Scientist: The target is a cupin domain-containing protein from an Actinomycetes bacterium, and the binder is a nanobody, numbered sequentially along its chain.

Target sequence: MTSYRLVDAADFEGRRKPVARELGARAVKLNQFDSQPGQGGHEHDERESGQEEVYVALRGSGVLRVDGEEVPLEPGRYVLVEPEATRQVVAGPEGLSYAVVGAVVESGS

Starting nanobody: QVQLVESGGGLVQPGRSLRLSCAASGYSISGKDMAWYRQAPGKQRELVASIFTLGITLYADSVKGRFTISRDNGKNTVYLQMNSLKPEDTAVYYCNVFNTDYWGQGTQVTVSS

Co-folded model of the target and the binder:
Amino acid sequence: MTSYRLVDAADFEGRRKPVARELGARAVKLNQFDSQPGQGGHEHDERESGQEEVYVALRGSGVLRVDGEEVPLEPGRYVLVEPEATRQVVAGPEGLSYAVVGAVVESGS
Amino acid sequence: QVQLVESGGGLVQPGRSLRLSCAASGYSISGKDMAWYRQAPGKQRELVASIFTLGITLYADSVKGRFTISRDNGKNTVYLQMNSLKPEDTAVYYCNVFNTDYWGQGTQVTVSS
Repeated sequence: MTSYRLVDAADFEGRRKPVARELGARAVKLNQFDSQPGQGGHEHDERESGQEEVYVALRGSGVLRVDGEEVPLEPGRYVLVEPEATRQVVAGPEGLSYAVVGAVVESGS
Repeated sequence: QVQLVESGGGLVQPGRSLRLSCAASGYSISGKDMAWYRQAPGKQRELVASIFTLGITLYADSVKGRFTISRDNGKNTVYLQMNSLKPEDTAVYYCNVFNTDYWGQGTQVTVSS
């Protein structure tokens, strides 16, 4: 029995890659997104899920818009977004590969 | 009626500069993400520069350091300053409101020695 599982990004098709689901992770949510130049995700929040999320650029660059503020998203930058904040990612001219790591915020924090 | 009109294109020698303008009417660009695309004959349209509502700008690697996108919301106009032009910059340049079907008719830029 192995104590680990692996998947490669190349094992997925499409923009959204549900990495944690494919790995069978029970507590950690992780999706990778491979956005084409100028492609944007949907504007949304995580109020109903209660998840905080960390946005991590892997390749390329883009903008993360959070509650009307704009943050450049590029490799080496990490952005925590609270569940109630409205967020959207838009890829720049070189496209943007990024990951979103999420977990439910425990009460009492 | 939404209209975007590009201007400022032309024929120039390598190493020269051009400034493109995109004037919008029937639509306010204030609060909108704006872009310049280009399309060379037989090629797909490519995004070359983006300007976001609060002023962040991003560029394709092929033009970074040479092109500058800017906006004047009061004049409802977006600009592309193109310096150190190269033959590979030859294309029709289009202005676009990001994530919309609002496009200009394009302005031709030809860089030839």

Where is the site?

Colleague: It spans the target's strand residues Gly62, Val63, Arg65, Glu70, Pro72, Val90 and Ala91, plus loops around Gly38, Ser61 and Pro93. All structures and outcomes here are model predictions, plausible but never measured. Each mutant is compared with the incumbent, the best design so far.

Scientist: Which way does binding move with tyrosine in place of Phe52, in the binder's CDR2?

Colleague: Downward, the model predicts. Both rings lie against the target's Val63 and Val90, and tyrosine adds a hydrogen bond to the backbone of Ala91. That bond may not repay the cost of burying a hydroxyl in a greasy patch.

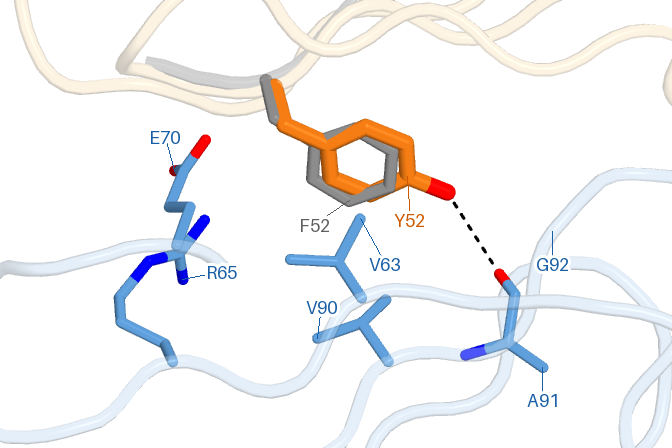
Tyrosine in place of Phe52 near Val63, Val90 and Ala91, with the old side chain gray, the new one orange and target residues blue. Here and below, any dashes link polar atoms that lie close in one sampled model; the description keeps to bonds found in a majority of the models.

Scientist: Is the binder worse than the incumbent with threonine in place of Leu54, also in CDR2?

Colleague: No, it is predicted to bind about the same. Threonine keeps the backbone hydrogen bond and packing with the target's Glu70 and adds another hydrogen bond there. Perhaps offsetting that, it loses the target's Glu69, and the binder's Leu58 loses the target's Gly92.

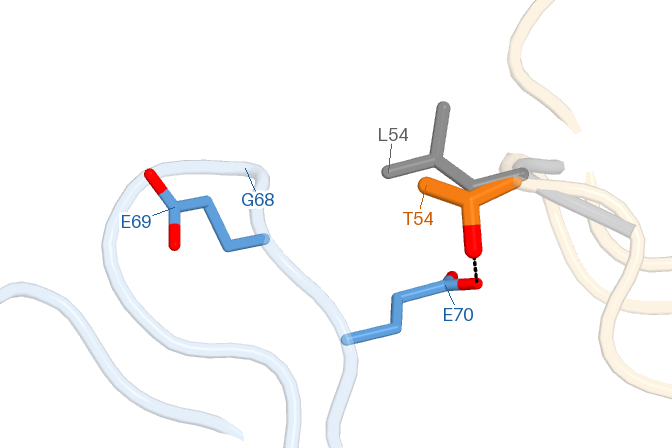
Threonine in place of Leu54, near the target's Glu69 and Glu70.

Scientist: Does arginine in place of Ser50 strengthen the binder's hold?

Colleague: No, predicted binding gets far weaker. This CDR2 serine only grazes the target's Pro93, and the mutant has no reliable placement. There may be no room for a long, charged side chain.

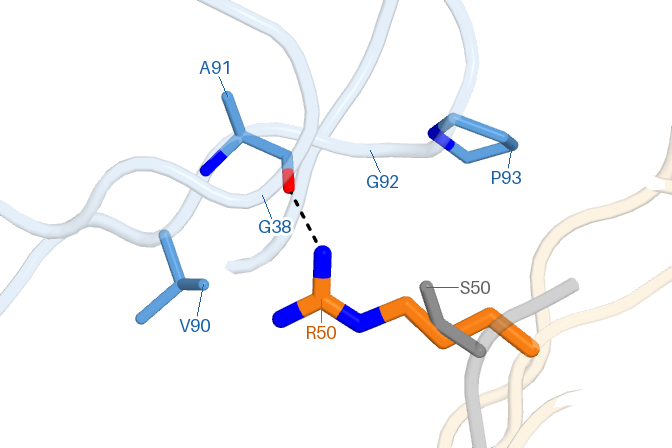
Arginine in place of Ser50, near the target's Val90, Ala91 and Pro93.

Scientist: Can I order glutamate in place of Gly55 without worrying about losing binding?

Colleague: As predicted, yes: binding should hold steady. Either residue merely brushes the target's Glu70, so this CDR2 position probably leaves the new charge in solvent. The incumbent stays.

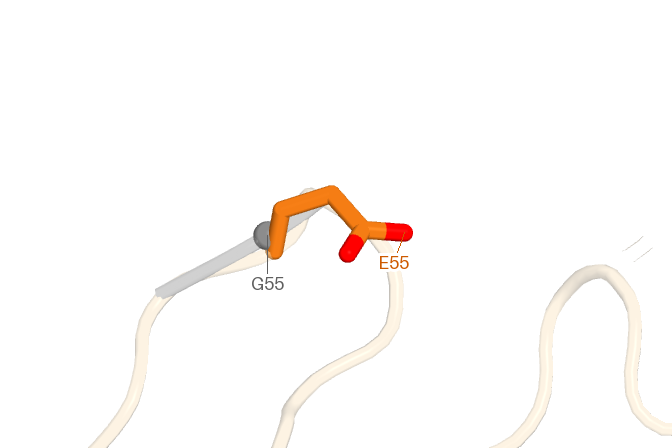
Glutamate in place of Gly55, with no target residue close enough to draw.

Scientist: Is valine in place of Leu58 enhancing, neutral or detrimental for affinity?

Colleague: Severely detrimental, by prediction. This CDR2 leucine rests on the target's Ser61, Gly62, Gly92 and Pro93, while the mutant finds no convincing fit. Glycines expose backbone for close packing, and the shorter valine may not reach it.

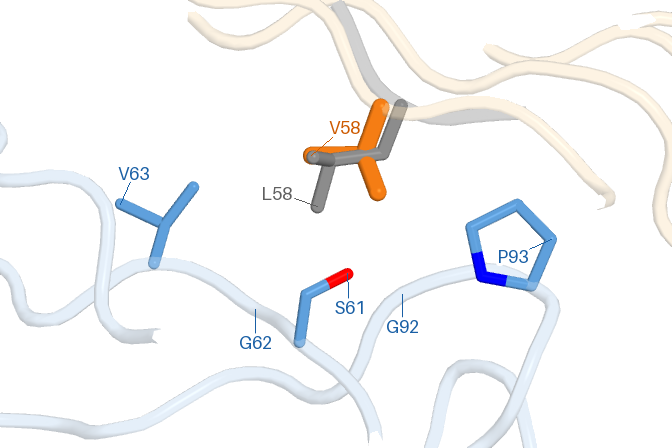
Valine in place of Leu58, near the target's Ser61, Gly62, Gly92 and Pro93.

Scientist: How would you describe the impact of lysine in place of Thr53?

Colleague: Strongly negative in the model. This CDR2 threonine hydrogen-bonds to the target's Glu70 through backbone and side chain, but the lysine mutant cannot be placed with confidence. Although Glu70 is acidic, the target's Arg65 is also close and may repel a long, positive side chain.

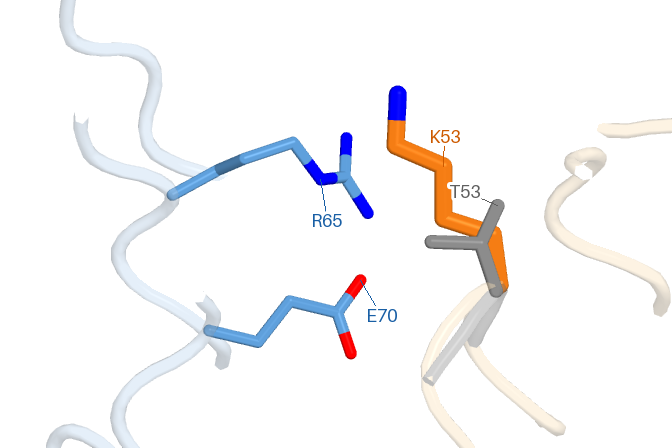
Lysine in place of Thr53, near the target's Arg65 and Glu70.

Scientist: In which direction does glycine in place of Asp33, in CDR1, take binding?

Colleague: Predicted binding deteriorates. Aspartate forms a salt bridge with the target's Arg65, whereas glycine makes no lasting contact, and the binder's Phe98 also loses the target's Gly38. The bridge seems worth having despite the like charge of the target's Glu70 nearby.

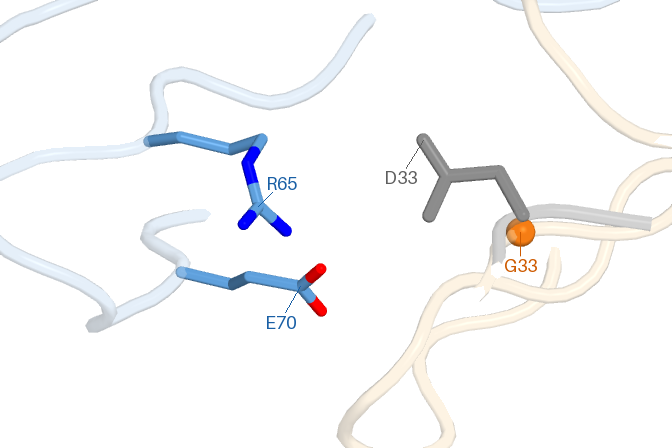
Glycine in place of Asp33, near the target's Arg65 and Glu70.

Scientist: Does proline in place of Leu54 make a worse binder than the incumbent?

Colleague: Yes, far worse by prediction, with no dependable bound arrangement. Leucine, like threonine, hydrogen-bonds to the target's Glu70 through its backbone. Proline lacks the amide hydrogen and constrains the loop, either of which could break that bond.

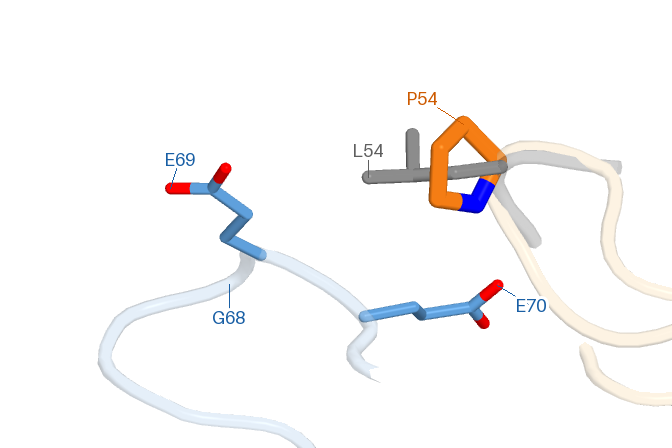
Proline in place of Leu54, near the target's Glu69 and Glu70.

Scientist: Does lysine in place of Leu58 tighten the hold?

Colleague: No, modelled binding gets much weaker, and the binder's position becomes uncertain. Lysine has length, but it brings a charge to the surface leucine covers around the target's Gly62 and Pro93, probably without a partner to compensate.

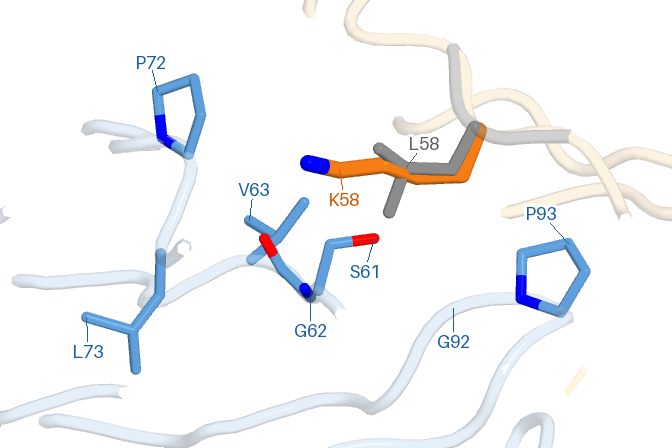
Lysine in place of Leu58, laid onto the earlier design's pose near the target's Ser61, Gly62, Gly92 and Pro93.

Scientist: Can I order tryptophan in place of Tyr59 without risking binding?

Colleague: No, binding is expected to drop. Both rings at this CDR2 position only skim the target's Pro93 and Glu94, so the contacts don't explain the loss.

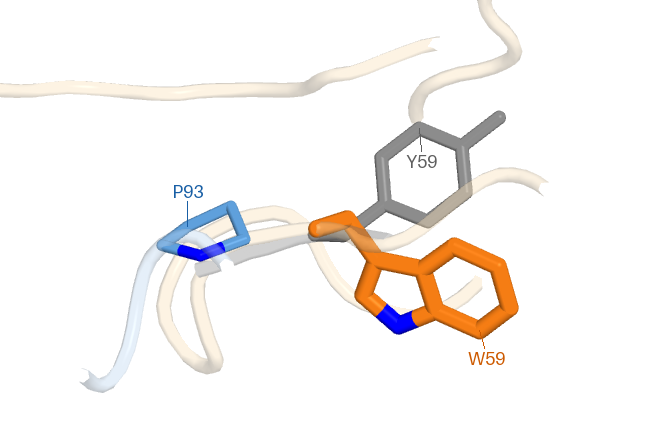
Tryptophan in place of Tyr59, near the target's Pro93.

Scientist: How do you classify histidine in place of Phe98, in CDR3: enhancing, neutral or detrimental?

Colleague: Enhancing, the model says, and this mutant becomes the incumbent. Histidine keeps phenylalanine's packing on the target's Gly38, hydrogen-bonds to that residue's backbone and reaches the target's Val90, although the binder's Leu54 loses the target's Glu69. A smaller, polar ring may suit this exposed backbone.

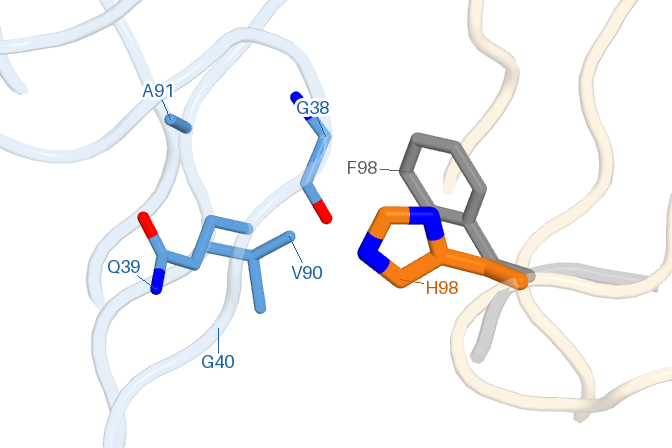
Histidine in place of Phe98, near the target's Gly38 and Val90.

Scientist: What is the impact of valine in place of Phe52?

Colleague: Strongly negative, according to the prediction, with no trustworthy fit. Valine is hydrophobic but probably too small to cover the target's Val63 and Val90 as the ring does.

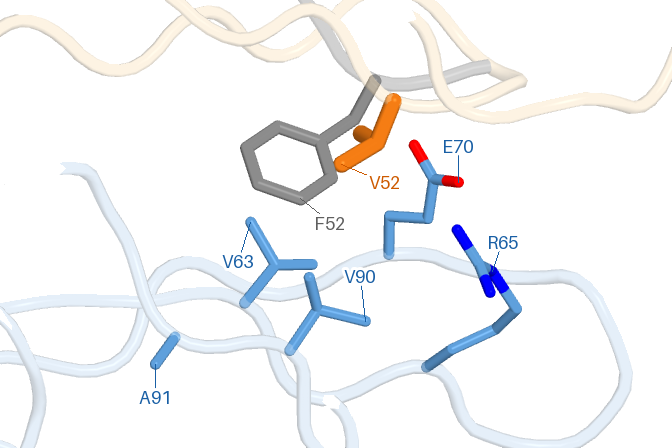
Valine in place of Phe52, near the target's Val63 and Val90.

Scientist: Which way does binding go with asparagine in place of Phe52?

Colleague: Sharply downward in the model, again without a clear placement. A small, polar amide is presumably a poor partner for the target's two valines. Together with tyrosine and valine, this suggests the position needs both bulk and a nonpolar surface.

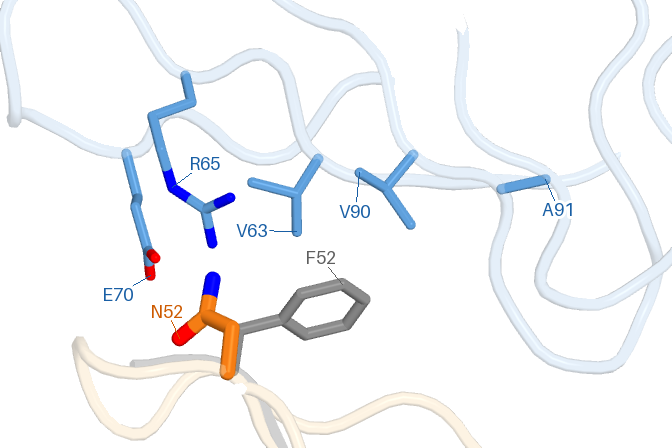
Asparagine in place of Phe52, laid onto the earlier design's pose near the target's Val63 and Val90.

Scientist: Is the binder worse than the incumbent with serine in place of Leu54?

Colleague: No, it is predicted to bind better, so serine joins His98 in the incumbent. It keeps leucine's backbone bond and packing with the target's Glu70 and adds a hydrogen bond, as suits a hydroxyl beside a carboxylate. Threonine makes the same contacts without a gain, so that bond cannot be the whole explanation. Serine's smaller size may matter, or the presence of His98.

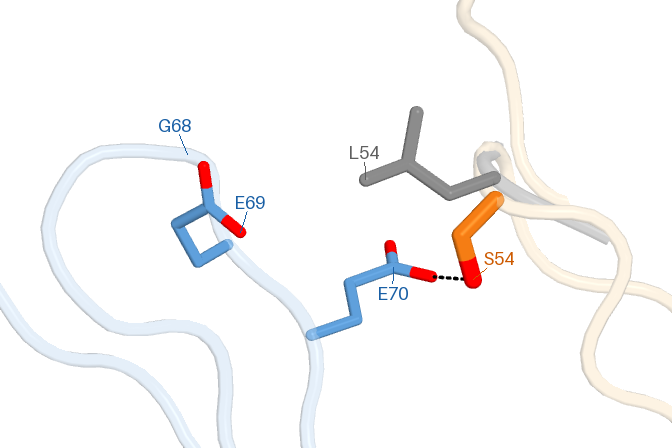
Serine in place of Leu54, near the target's Glu69 and Glu70.

Scientist: Does asparagine in place of Met34, in CDR1, strengthen the hold?

Colleague: Yes, predicted binding strengthens, and the incumbent now carries Asn34 too. Neither residue makes steady contact with the target. Elsewhere, the binder's Ser50 settles against the target's Pro93, its Leu58 leaves the target's Gly92 and Pro93, and its His98 loses the hydrogen bond to the target's Gly38. The effect is presumably indirect, and these shifts don't explain the gain.

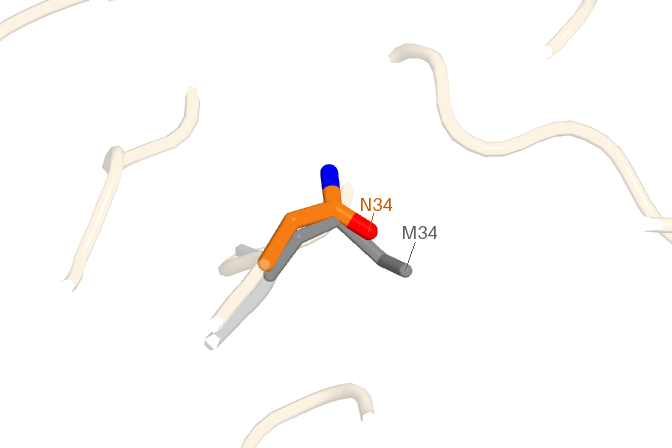
Asparagine in place of Met34, with no target residue close enough to draw.

Scientist: Can I order isoleucine in place of Thr53 without fear of losing binding?

Colleague: Yes, predicted binding holds steady, though the incumbent keeps threonine. Isoleucine gives up the side-chain hydrogen bond to the target's Glu70, retains the backbone one and leans on the target's Arg65. Given the lysine result, an uncharged, branched shape may matter more than the hydroxyl.

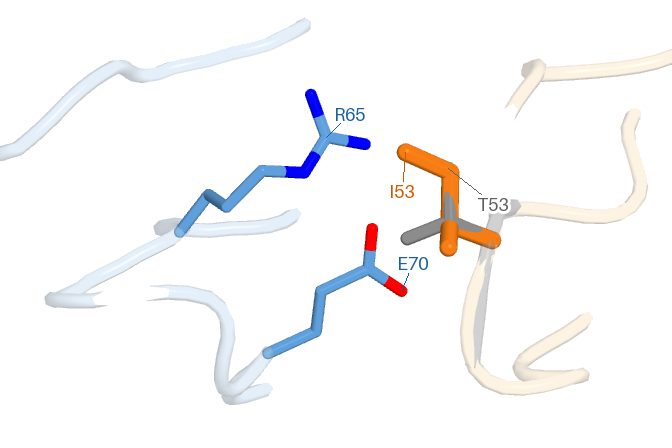
Isoleucine in place of Thr53, near the target's Arg65 and Glu70.

Scientist: Is leucine in place of His98 enhancing, neutral or detrimental?

Colleague: Neutral in the model, so histidine stays. Both sit against the target's Gly38. The binder's Leu58 regains the target's Gly92 and Pro93, its Asn99 hydrogen-bonds to the backbone of the target's Gly40, and its Ser50 loses Pro93. In this design, position 98 seems to need neither a ring nor polarity.

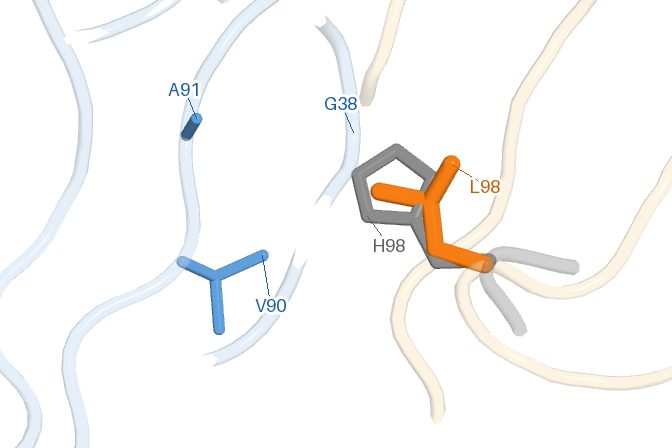
Leucine in place of His98, near the target's Gly38 and Val90.

Scientist: How would you describe the impact of tryptophan in place of Leu58?

Colleague: Strongly negative, as computed. Leucine now lies on the target's Ser61 and Gly62, and the mutant has no credible docked position. The large ring probably cannot fit. With valine and lysine also faring badly, this spot appears selective for size and chemistry alike.

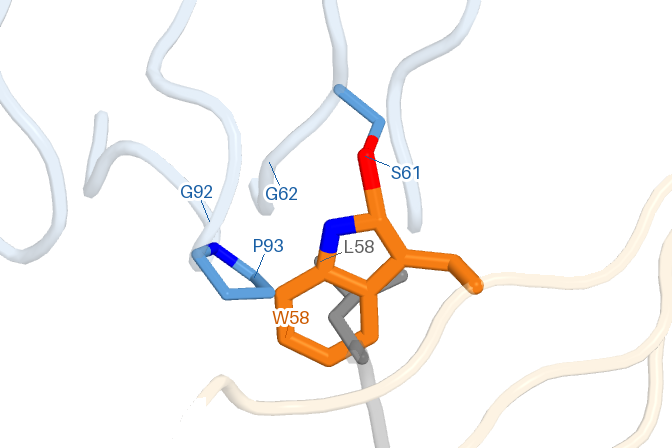
Tryptophan in place of Leu58, near the target's Ser61, Gly62, Gly92 and Pro93.

Scientist: Which design is best overall?

Colleague: The one carrying His98, Ser54 and Asn34. It is predicted to bind far better than the starting nanobody, and its modelled interface is a confident one.

Final sequence: QVQLVESGGGLVQPGRSLRLSCAASGYSISGKDNAWYRQAPGKQRELVASIFTSGITLYADSVKGRFTISRDNGKNTVYLQMNSLKPEDTAVYYCNVHNTDYWGQGTQVTVSS

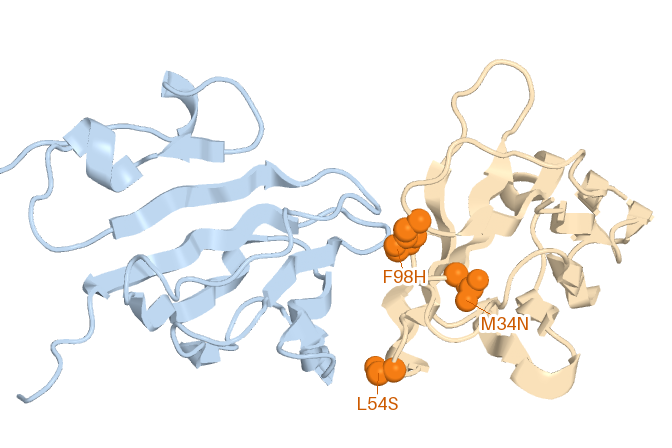
The whole final complex, with the target pale blue, the binder pale orange and side chains that differ from the start as orange spheres.

Scientist: What does this target want from a binder?

Colleague: The predictions favor an interface centered on CDR2, with Phe52 covering the target's Val63 and Val90, and Leu58 fitted against its Ser61 and Gly62. For the target's Glu70, they favor backbone hydrogen bonds from binder positions 53 and 54, with threonine or isoleucine at the first and serine at the second. They also favor Asp33 opposite the target's Arg65, histidine or leucine at 98 against its Gly38, and, for unclear reasons, asparagine at 34.

The binder's Leu47 and Ile56 add nonpolar packing, and its Asp61 hydrogen-bonds to the target's Glu94, but no substitution tests them. Binder position 55 tolerates glutamate. The predictions disfavor long, positive side chains at 50, 53 and 58, proline at 54, glycine at 33, tryptophan at 59, and departures from the size and nonpolar character of Phe52 and Leu58.